Shaping a nanobody against an OmpA family protein

An arginine projects from a helix of the target, an OmpA family protein from Flavobacterium sp., beside a strand that offers both oily side chains and hydrogen-bonding groups. A nanobody is modelled against this surface, using its three binding loops (CDR1, CDR2 and CDR3) and part of its framework.

Target sequence: MLRKISILFILICGVELSAQEQISFYFDSNKFELNKKETNKLNQWILTNNNNKIVAIHGFTDEDGTTGFNDTLARKRVDFVYGIVKDQIKIRDDFKTLSFGEKFQQSANKAENRKVTVYY

Starting nanobody: QVQLQESGGGLVQPGGSLRLSCAASGDISKISAEGWYRQAPGHQRELVAVKDTFFITMYTESVKGRFTISRDNARKMVYLQMNSLKPEDTAVYYCNAYDSKYKGGSFDDYDYWGQGTQVTVSS

Predicted complex (target, then binder):
Amino acid sequence: MLRKISILFILICGVELSAQEQISFYFDSNKFELNKKETNKLNQWILTNNNNKIVAIHGFTDEDGTTGFNDTLARKRVDFVYGIVKDQIKIRDDFKTLSFGEKFQQSANKAENRKVTVYY
Amino acid sequence: QVQLQESGGGLVQPGGSLRLSCAASGDISKISAEGWYRQAPGHQRELVAVKDTFFITMYTESVKGRFTISRDNARKMVYLQMNSLKPEDTAVYYCNAYDSKYKGGSFDDYDYWGQGTQVTVSS
Repeated sequence: MLRKISILFILICGVELSAQEQISFYFDSNKFELNKKETNKLNQWILTNNNNKIVAIHGFTDEDGTTGFNDTLARKRVDFVYGIVKDQIKIRDDFKTLSFGEKFQQSANKAENRKVTVYY
Repeated sequence: QVQLQESGGGLVQPGGSLRLSCAASGDISKISAEGWYRQAPGHQRELVAVKDTFFITMYTESVKGRFTISRDNARKMVYLQMNSLKPEDTAVYYCNAYDSKYKGGSFDDYDYWGQGTQVTVSS
């Protein structure tokens, strides 16, 4: 069972041993729906992972636009992906989402920040 | 419903350390993540560190390896250990608690903020 994977650190490095799997889906600028390529990626992921449980979904934007606009956009991106997966893949009972908006830029490449990350 | 109170800020020399504390009161069992943000004058509030209930911990790049977020559930405390402090770390630091609730086909976000604590790193 995936949730039984120990978070014990390996003695030699102290790194978390939990194999938290993740996949990201990317959005065009100012869009909260996935384009055709990313929709196909999501549908393929669903077909191969329908026996897993979704643990969390995080939403992000690039830094373009106002903070309020980007907070809303990140939420809409999460809602879009959740709406697709919620009836096709099991959701853990303690499932939560985070919408970071623009507050967390992980890459200098803006396109790589326009994403939703699903943890499973 | 959730109230947050920061403490531990102050003046410190470059290379020094501080430990920020955030006391939470109210019903924190529903909170999905807790974190620290900071805001320097003339800048937007930015993420420093966040820790959720599912082992996901994230840091902004400029603090990785120097700052550590931790949580004491029994005391309802969140900590930010800040080591190797630099002048660019000067800011007001805010504790944040985050919850999202599913309603009507979407999630409603709820953020709770403390009042902030000043950290000043200067020679």

All structures and outcomes here come from computation, not from experiment. Residues are numbered sequentially along each chain, not by an antibody scheme. Each step makes substitutions in the reference, the best binder so far, and they carry forward only if the variant becomes the new reference.

1. A33E/S100R replaces an alanine resting on target L98 and a serine hydrogen-bonded to target T97. Would this variant bind more weakly than the reference, or more strongly? Far more weakly, by prediction. No reliable binding arrangement emerges. Long, charged side chains may not fit where small ones meet the strand, though either substitution could be responsible.

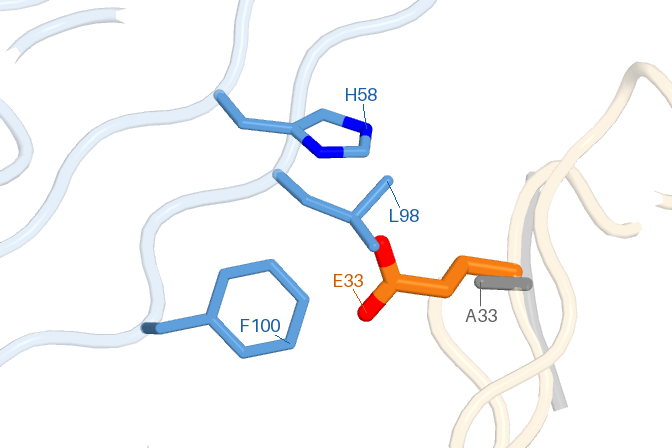
A33E is laid onto the earlier pose near target H58, L98 and F100, with the old side chain gray, the new one orange and target residues blue. The close-ups each come from a single predicted structure, whose polar contacts are dashed; some don't hold up in repeat predictions, and the text doesn't count them.

2. Y59F removes the hydroxyl from a CDR2 tyrosine that grazes target F104. If this variant were made, would it lose grip? No, its predicted grip stays about the same. The new ring is just as peripheral, which suggests that the hydroxyl matters little. Binder Q44 gains a hydrogen bond to target E102 without evident benefit.

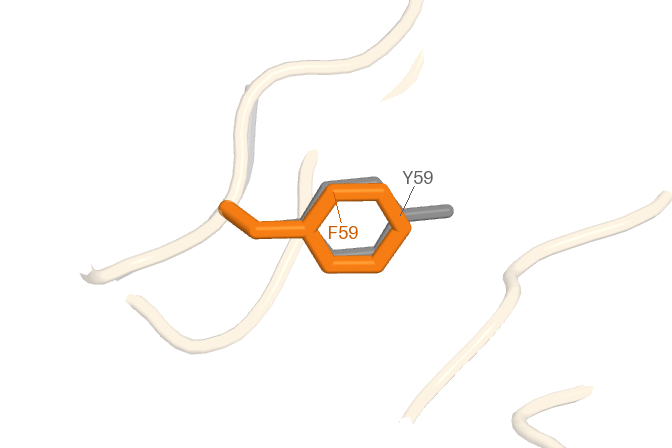
Y59F is shown with no target residue close enough to draw.

3. S32M/I56V alters a serine lying against target K96 and an isoleucine touching target H58 and Y119. Would ordering it give you a better binder? No, a far worse one is predicted. The nanobody cannot be placed with confidence, so no contacts reveal whether the longer methionine or the shorter valine is at fault.

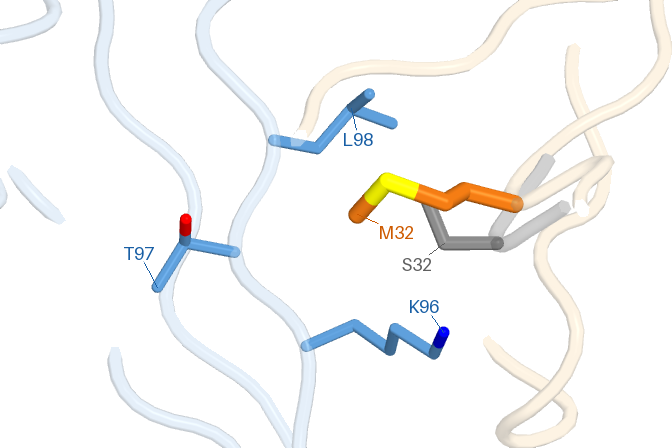
S32M is shown beside target K96, T97 and L98.

4. S32F/Y59H changes the same serine by target K96 and the tyrosine skimming target F104. Would binding be weaker or stronger? Probably neither, as the predictions are roughly equal. Binder F32 reaches target K96 and L98, while binder H59 stays marginal. The nanobody shifts, gaining contacts with target H58, Q105 and S107 but losing hydrogen bonds to target T97 and S99, so gains and losses may cancel.

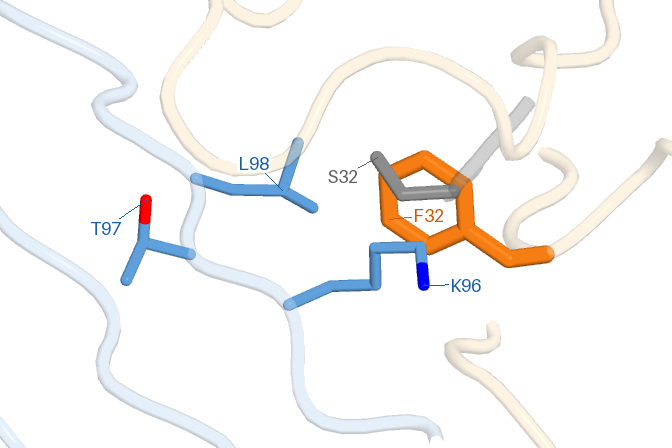
S32F is shown beside target K96, T97 and L98.

5. S32A/F55G/Y102R changes the serine by target K96, a phenylalanine with no lasting contact, and a tyrosine leaning on target Y82. Would this variant lose grip? No, its computed grip tightens, and it becomes the reference. Binder A32 still meets target K96, and binder R102 hydrogen-bonds to target Y82. Binder D52 and S106 gain hydrogen bonds to target H58 and D79, respectively. Glycine may let CDR2 settle more comfortably, but no substitution can be credited alone.

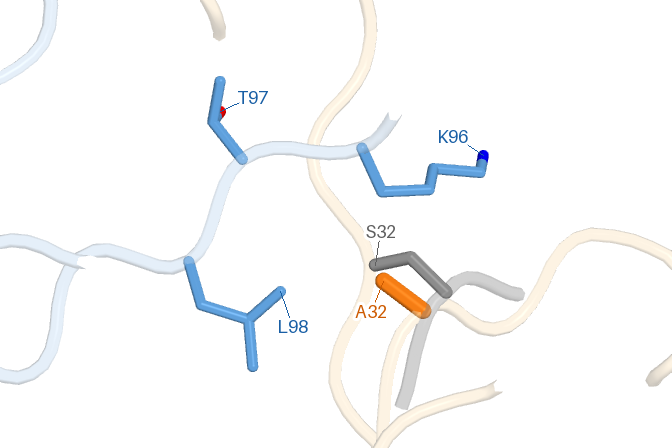
S32A is shown beside target K96, T97 and L98.

6. Y98F/R102V changes a tyrosine that touches target L98 and hydrogen-bonds to target R75 and the S99 backbone, plus the arginine bonded to target Y82. Would ordering it give you a better binder? No, the model expects a worse one. Binder F98 lies against target L98 and F100, binder V102 finds no steady partner, and polar links to target K96 and D79 disappear. These losses, with that of the Y82 contact, may explain the decline.

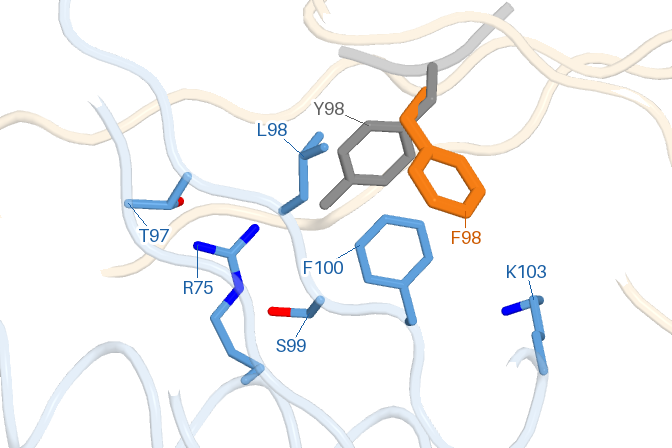
Y98F is shown among target R75, L98, S99 and F100.

7. S106W/F107L/D109G replaces a serine bonded to target D79, a phenylalanine nestled among target R75, Y82, F95 and T97, and an aspartate salt-bridged to target R75. Would binding weaken or strengthen? It is predicted to weaken greatly. No dependable complex results, plausibly because so much of CDR3's contact with the helix changes at once.

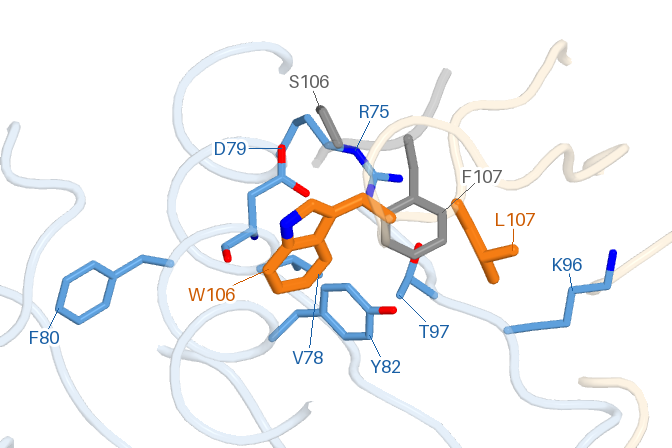
F107L and S106W are laid onto the earlier pose near target R75, D79, Y82 and T97.

8. V50I/D52T alters a valine against target F100 and the aspartate bonded to target H58. Would the nanobody lose its hold? No, the modelled hold is about the same. Binder I50 keeps the contact with target F100, while binder T52 only brushes target H58 and L98. The hydrogen bond to the histidine therefore seems dispensable.

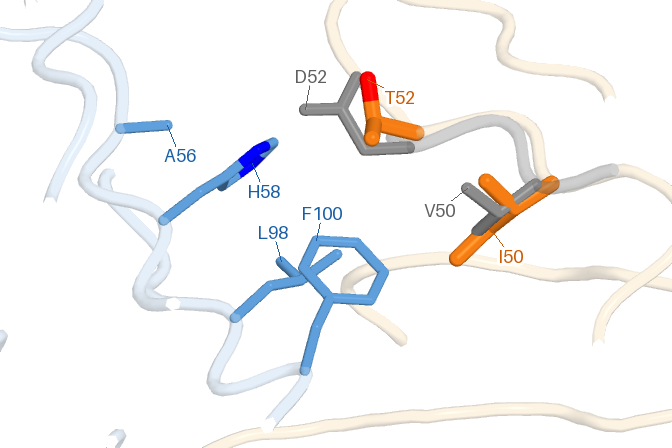
D52T and V50I are shown with target A56, H58, L98 and F100.

9. Y98Q/R102Y replaces the tyrosine that meets target R75, L98 and S99, and the arginine bonded to target Y82. Would ordering it give you a better binder? Yes, a far better one by prediction, and it becomes the reference. Binder Q98 keeps the contact with target L98 but not the hydrogen bonds, and binder Y102 rests on target Y82. Binder D109 now bonds to target S99, and binder L47 pairs backbone to backbone with target K103. A slimmer side chain at the strand and a ring at the helix may both help, but their shares are unknown.

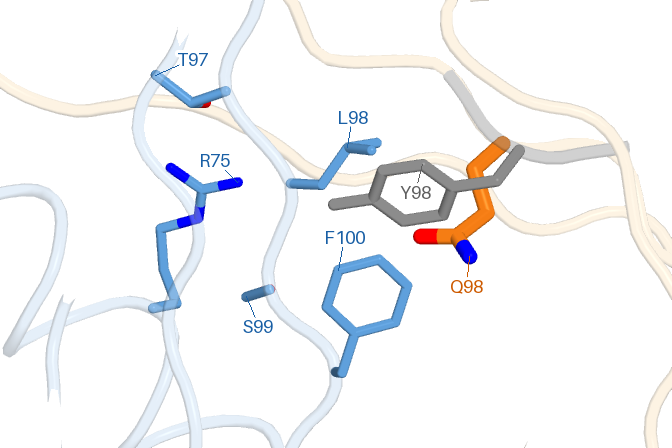
Y98Q is shown among target R75, T97, L98, S99 and F100.

10. F54G/I56L changes a phenylalanine lying on target V55 and R92 and an isoleucine against target Q20 and Y119. Would this variant bind more weakly or more strongly? Far more weakly, the model says. Binder G54 scarcely reaches target R92, and binder L56 retains only target Y119. Losing the ring probably leaves nonpolar surface uncovered, although leucine's different branching may also cost something.

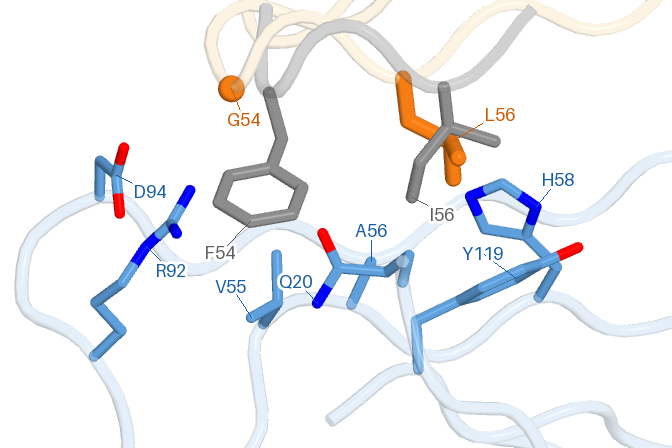
F54G and I56L are shown with target Q20, V55, R92 and Y119.

11. D99N/Y102I/F107A alters an aspartate salt-bridged to target K96, the tyrosine on target Y82, and the phenylalanine among target R75, Y82, F95 and T97. Would it lose grip? Yes, its predicted grip loosens. Binder N99 and A107 have no lasting partners, and binder I102 merely skims target F95 and K96. The missing aromatic packing and salt bridge are both plausible causes.

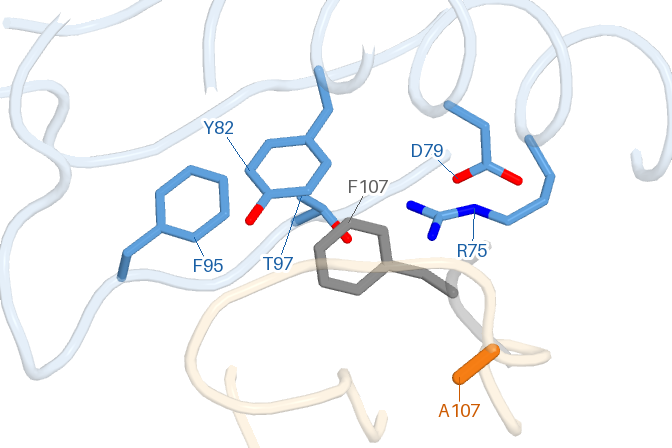
F107A is shown with target R75, D79, Y82, F95 and T97.

12. D109N puts an amide in place of the carboxylate that pairs with target R75 and hydrogen-bonds to target S99. Would ordering it give you a better binder? Yes, a better one is predicted, and it becomes the reference. The salt bridge goes, but binder N109 bonds to target S99 and to both the backbone and side chain of target T97. Binder Q98 also gains a bond to the target S99 backbone. Asparagine can donate hydrogen bonds as well as accept them, which probably suits this strand better.

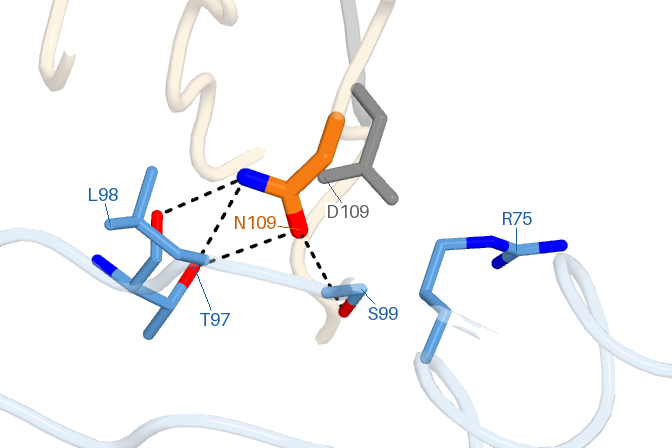
D109N is shown with target R75, T97, L98 and S99.

13. D52E/G55F changes an aspartate in faint contact with target A56, H58 and L98, and a glycine with no steady partner. Would binding be weaker or stronger? Much weaker, by prediction. Binder E52 bonds to target H58 and touches L98, and binder F55 meets target V55 and R92, but binder F54 loses target F95. The added bulk may push CDR2 out of a better position.

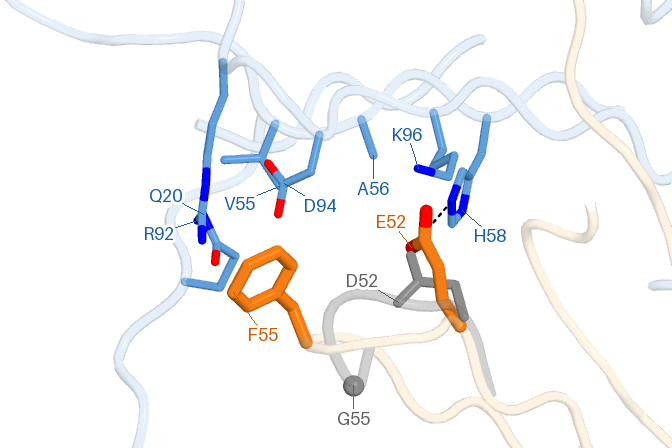
D52E and G55F are shown with target V55, A56, H58 and R92.

14. D52E/N109D alters that lightly engaged aspartate and the asparagine bonded to target T97 and S99. Would this variant lose grip? Yes, its computed grip loosens. Binder E52 again reaches target H58 and L98. Binder D109 recovers the salt bridge to target R75 but gives up the strand hydrogen bonds, a trade that step 12 suggests is unfavorable, though the glutamate may also contribute.

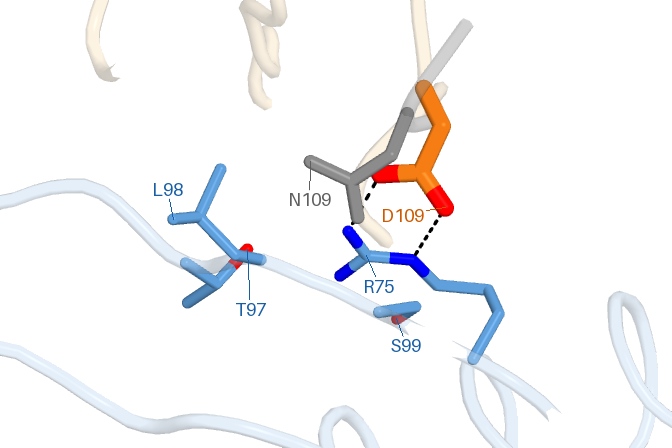
N109D is shown with target R75, T97, L98 and S99.

15. F54L/S106D/N109Y replaces the ring on target V55, R92, D94 and F95, a serine just reaching target D79, and the asparagine bonded to target T97 and S99. Would ordering it give you a better binder? No, a far worse one is expected. Binder L54 moves toward target Q20 and Y119, and binder D106 faces the like charge of target D79. Binder Y109 keeps the side-chain bonds but loses the target T97 backbone. Repulsion and disturbed packing probably combine.

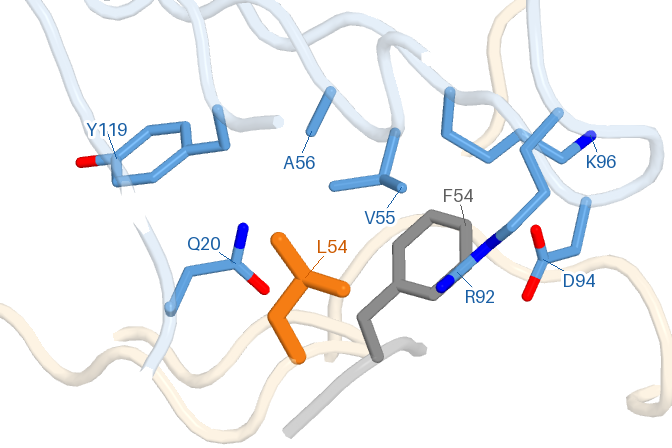
F54L is shown with target Q20, V55, R92, D94 and Y119.

16. D52E alone lengthens the aspartate that brushes target A56, H58 and L98. Would it bind more weakly or more strongly? More weakly, according to the model. Binder E52 gains a hydrogen bond to target H58 and contact with L98, while binder F54 again loses target F95. The longer side chain apparently disturbs nearby packing that is worth more than the new bond.

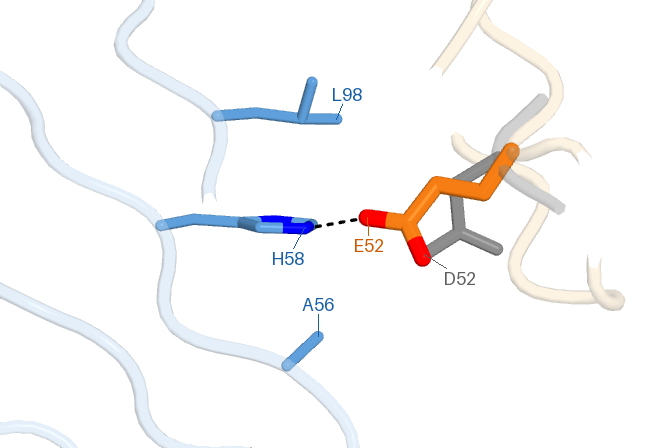
D52E is shown with target A56, H58 and L98.

17. K30S/N109D changes a CDR1 lysine that now has no steady contact, and the asparagine bonded to target T97 and S99. Would the nanobody lose its hold? Yes, the predicted hold loosens sharply. Binder S30 grazes target K96, and binder D109 engages target R75 and S99 but not T97. Bonds to the target backbone at S99 and K103 also vanish. Those losses may matter, but the contacts do not clearly explain so large a drop.

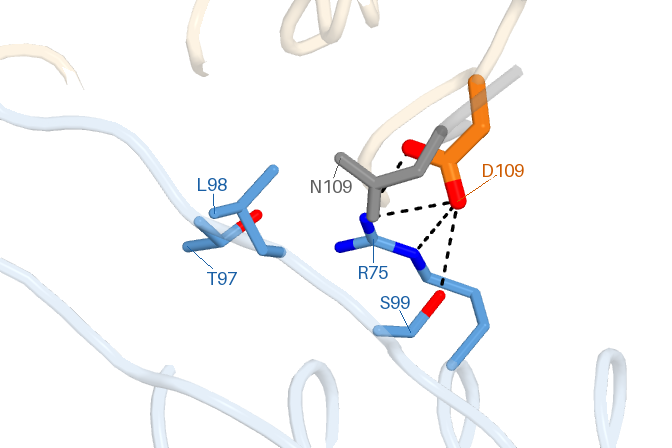
N109D is shown beside target R75, T97, L98 and S99.

18. S100R/Y102F replaces a serine that touches target K96 and bonds to the backbone and side chain of target T97, plus the tyrosine on target Y82. Would ordering it give you a better binder? No, a far worse one is predicted. Binder R100 leaves target T97 for F95 and K96, and binder F102 has no lasting contact. Arginine is probably too long to do the serine's job, in keeping with step 1, although neither step isolates it.

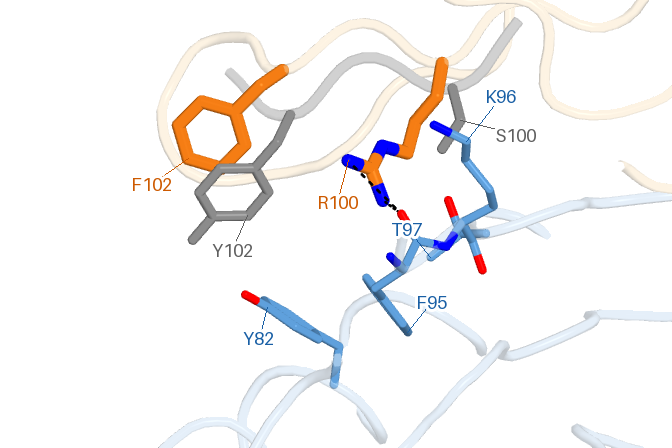
S100R and Y102F are shown with target Y82, F95, K96 and T97.

The best design is the reference from step 12. It carries S32A/F55G/Y98Q/D109N, has a confidently modelled interface, and is predicted to bind far better than the start.

Final nanobody: QVQLQESGGGLVQPGGSLRLSCAASGDISKIAAEGWYRQAPGHQRELVAVKDTFGITMYTESVKGRFTISRDNARKMVYLQMNSLKPEDTAVYYCNAQDSKYKGGSFDNYDYWGQGTQVTVSS

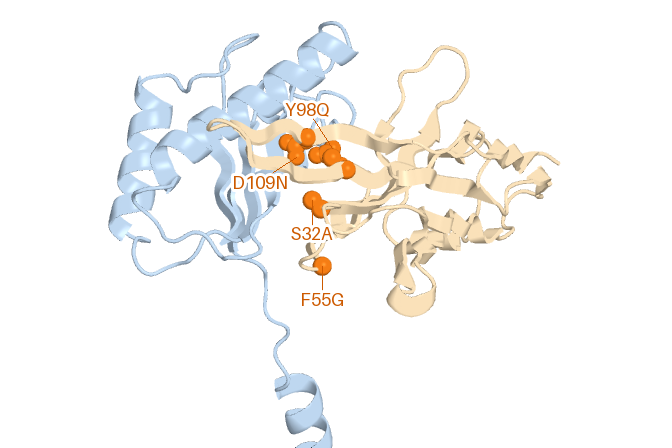
The final complex shows the target in pale blue and the binder in pale orange, with side chains that differ from the start as orange spheres.

The predictions favor a binder that meets the target strand from K96 to S99 with modest, uncharged side chains. Binder A32 and A33 supply close packing, while Q98, S100 and N109 supply hydrogen bonds, including bonds to the target backbone. The evidence is cleanest at binder position 109, where an amide bonded to the strand outperforms a salt bridge to target R75.

Around the strand, the favored designs keep aromatic and nonpolar contacts. Binder Y102 and F107 lie on target Y82, binder F54 on target V55 and F95, and binder I56 on target Y119, while binder L47, V50 and M58 cover the target loop bearing F100 and F104. Support for these positions comes from modelled contacts and combined substitutions, so their individual weights are uncertain.

The predictions disfavor glutamate at binder position 52. With less certainty, they also argue against arginine at 100, an acid at 106 facing target D79, and removing the rings at 54, 102 or 107. On this target, an added contact seems worthwhile only when the surrounding fit holds up.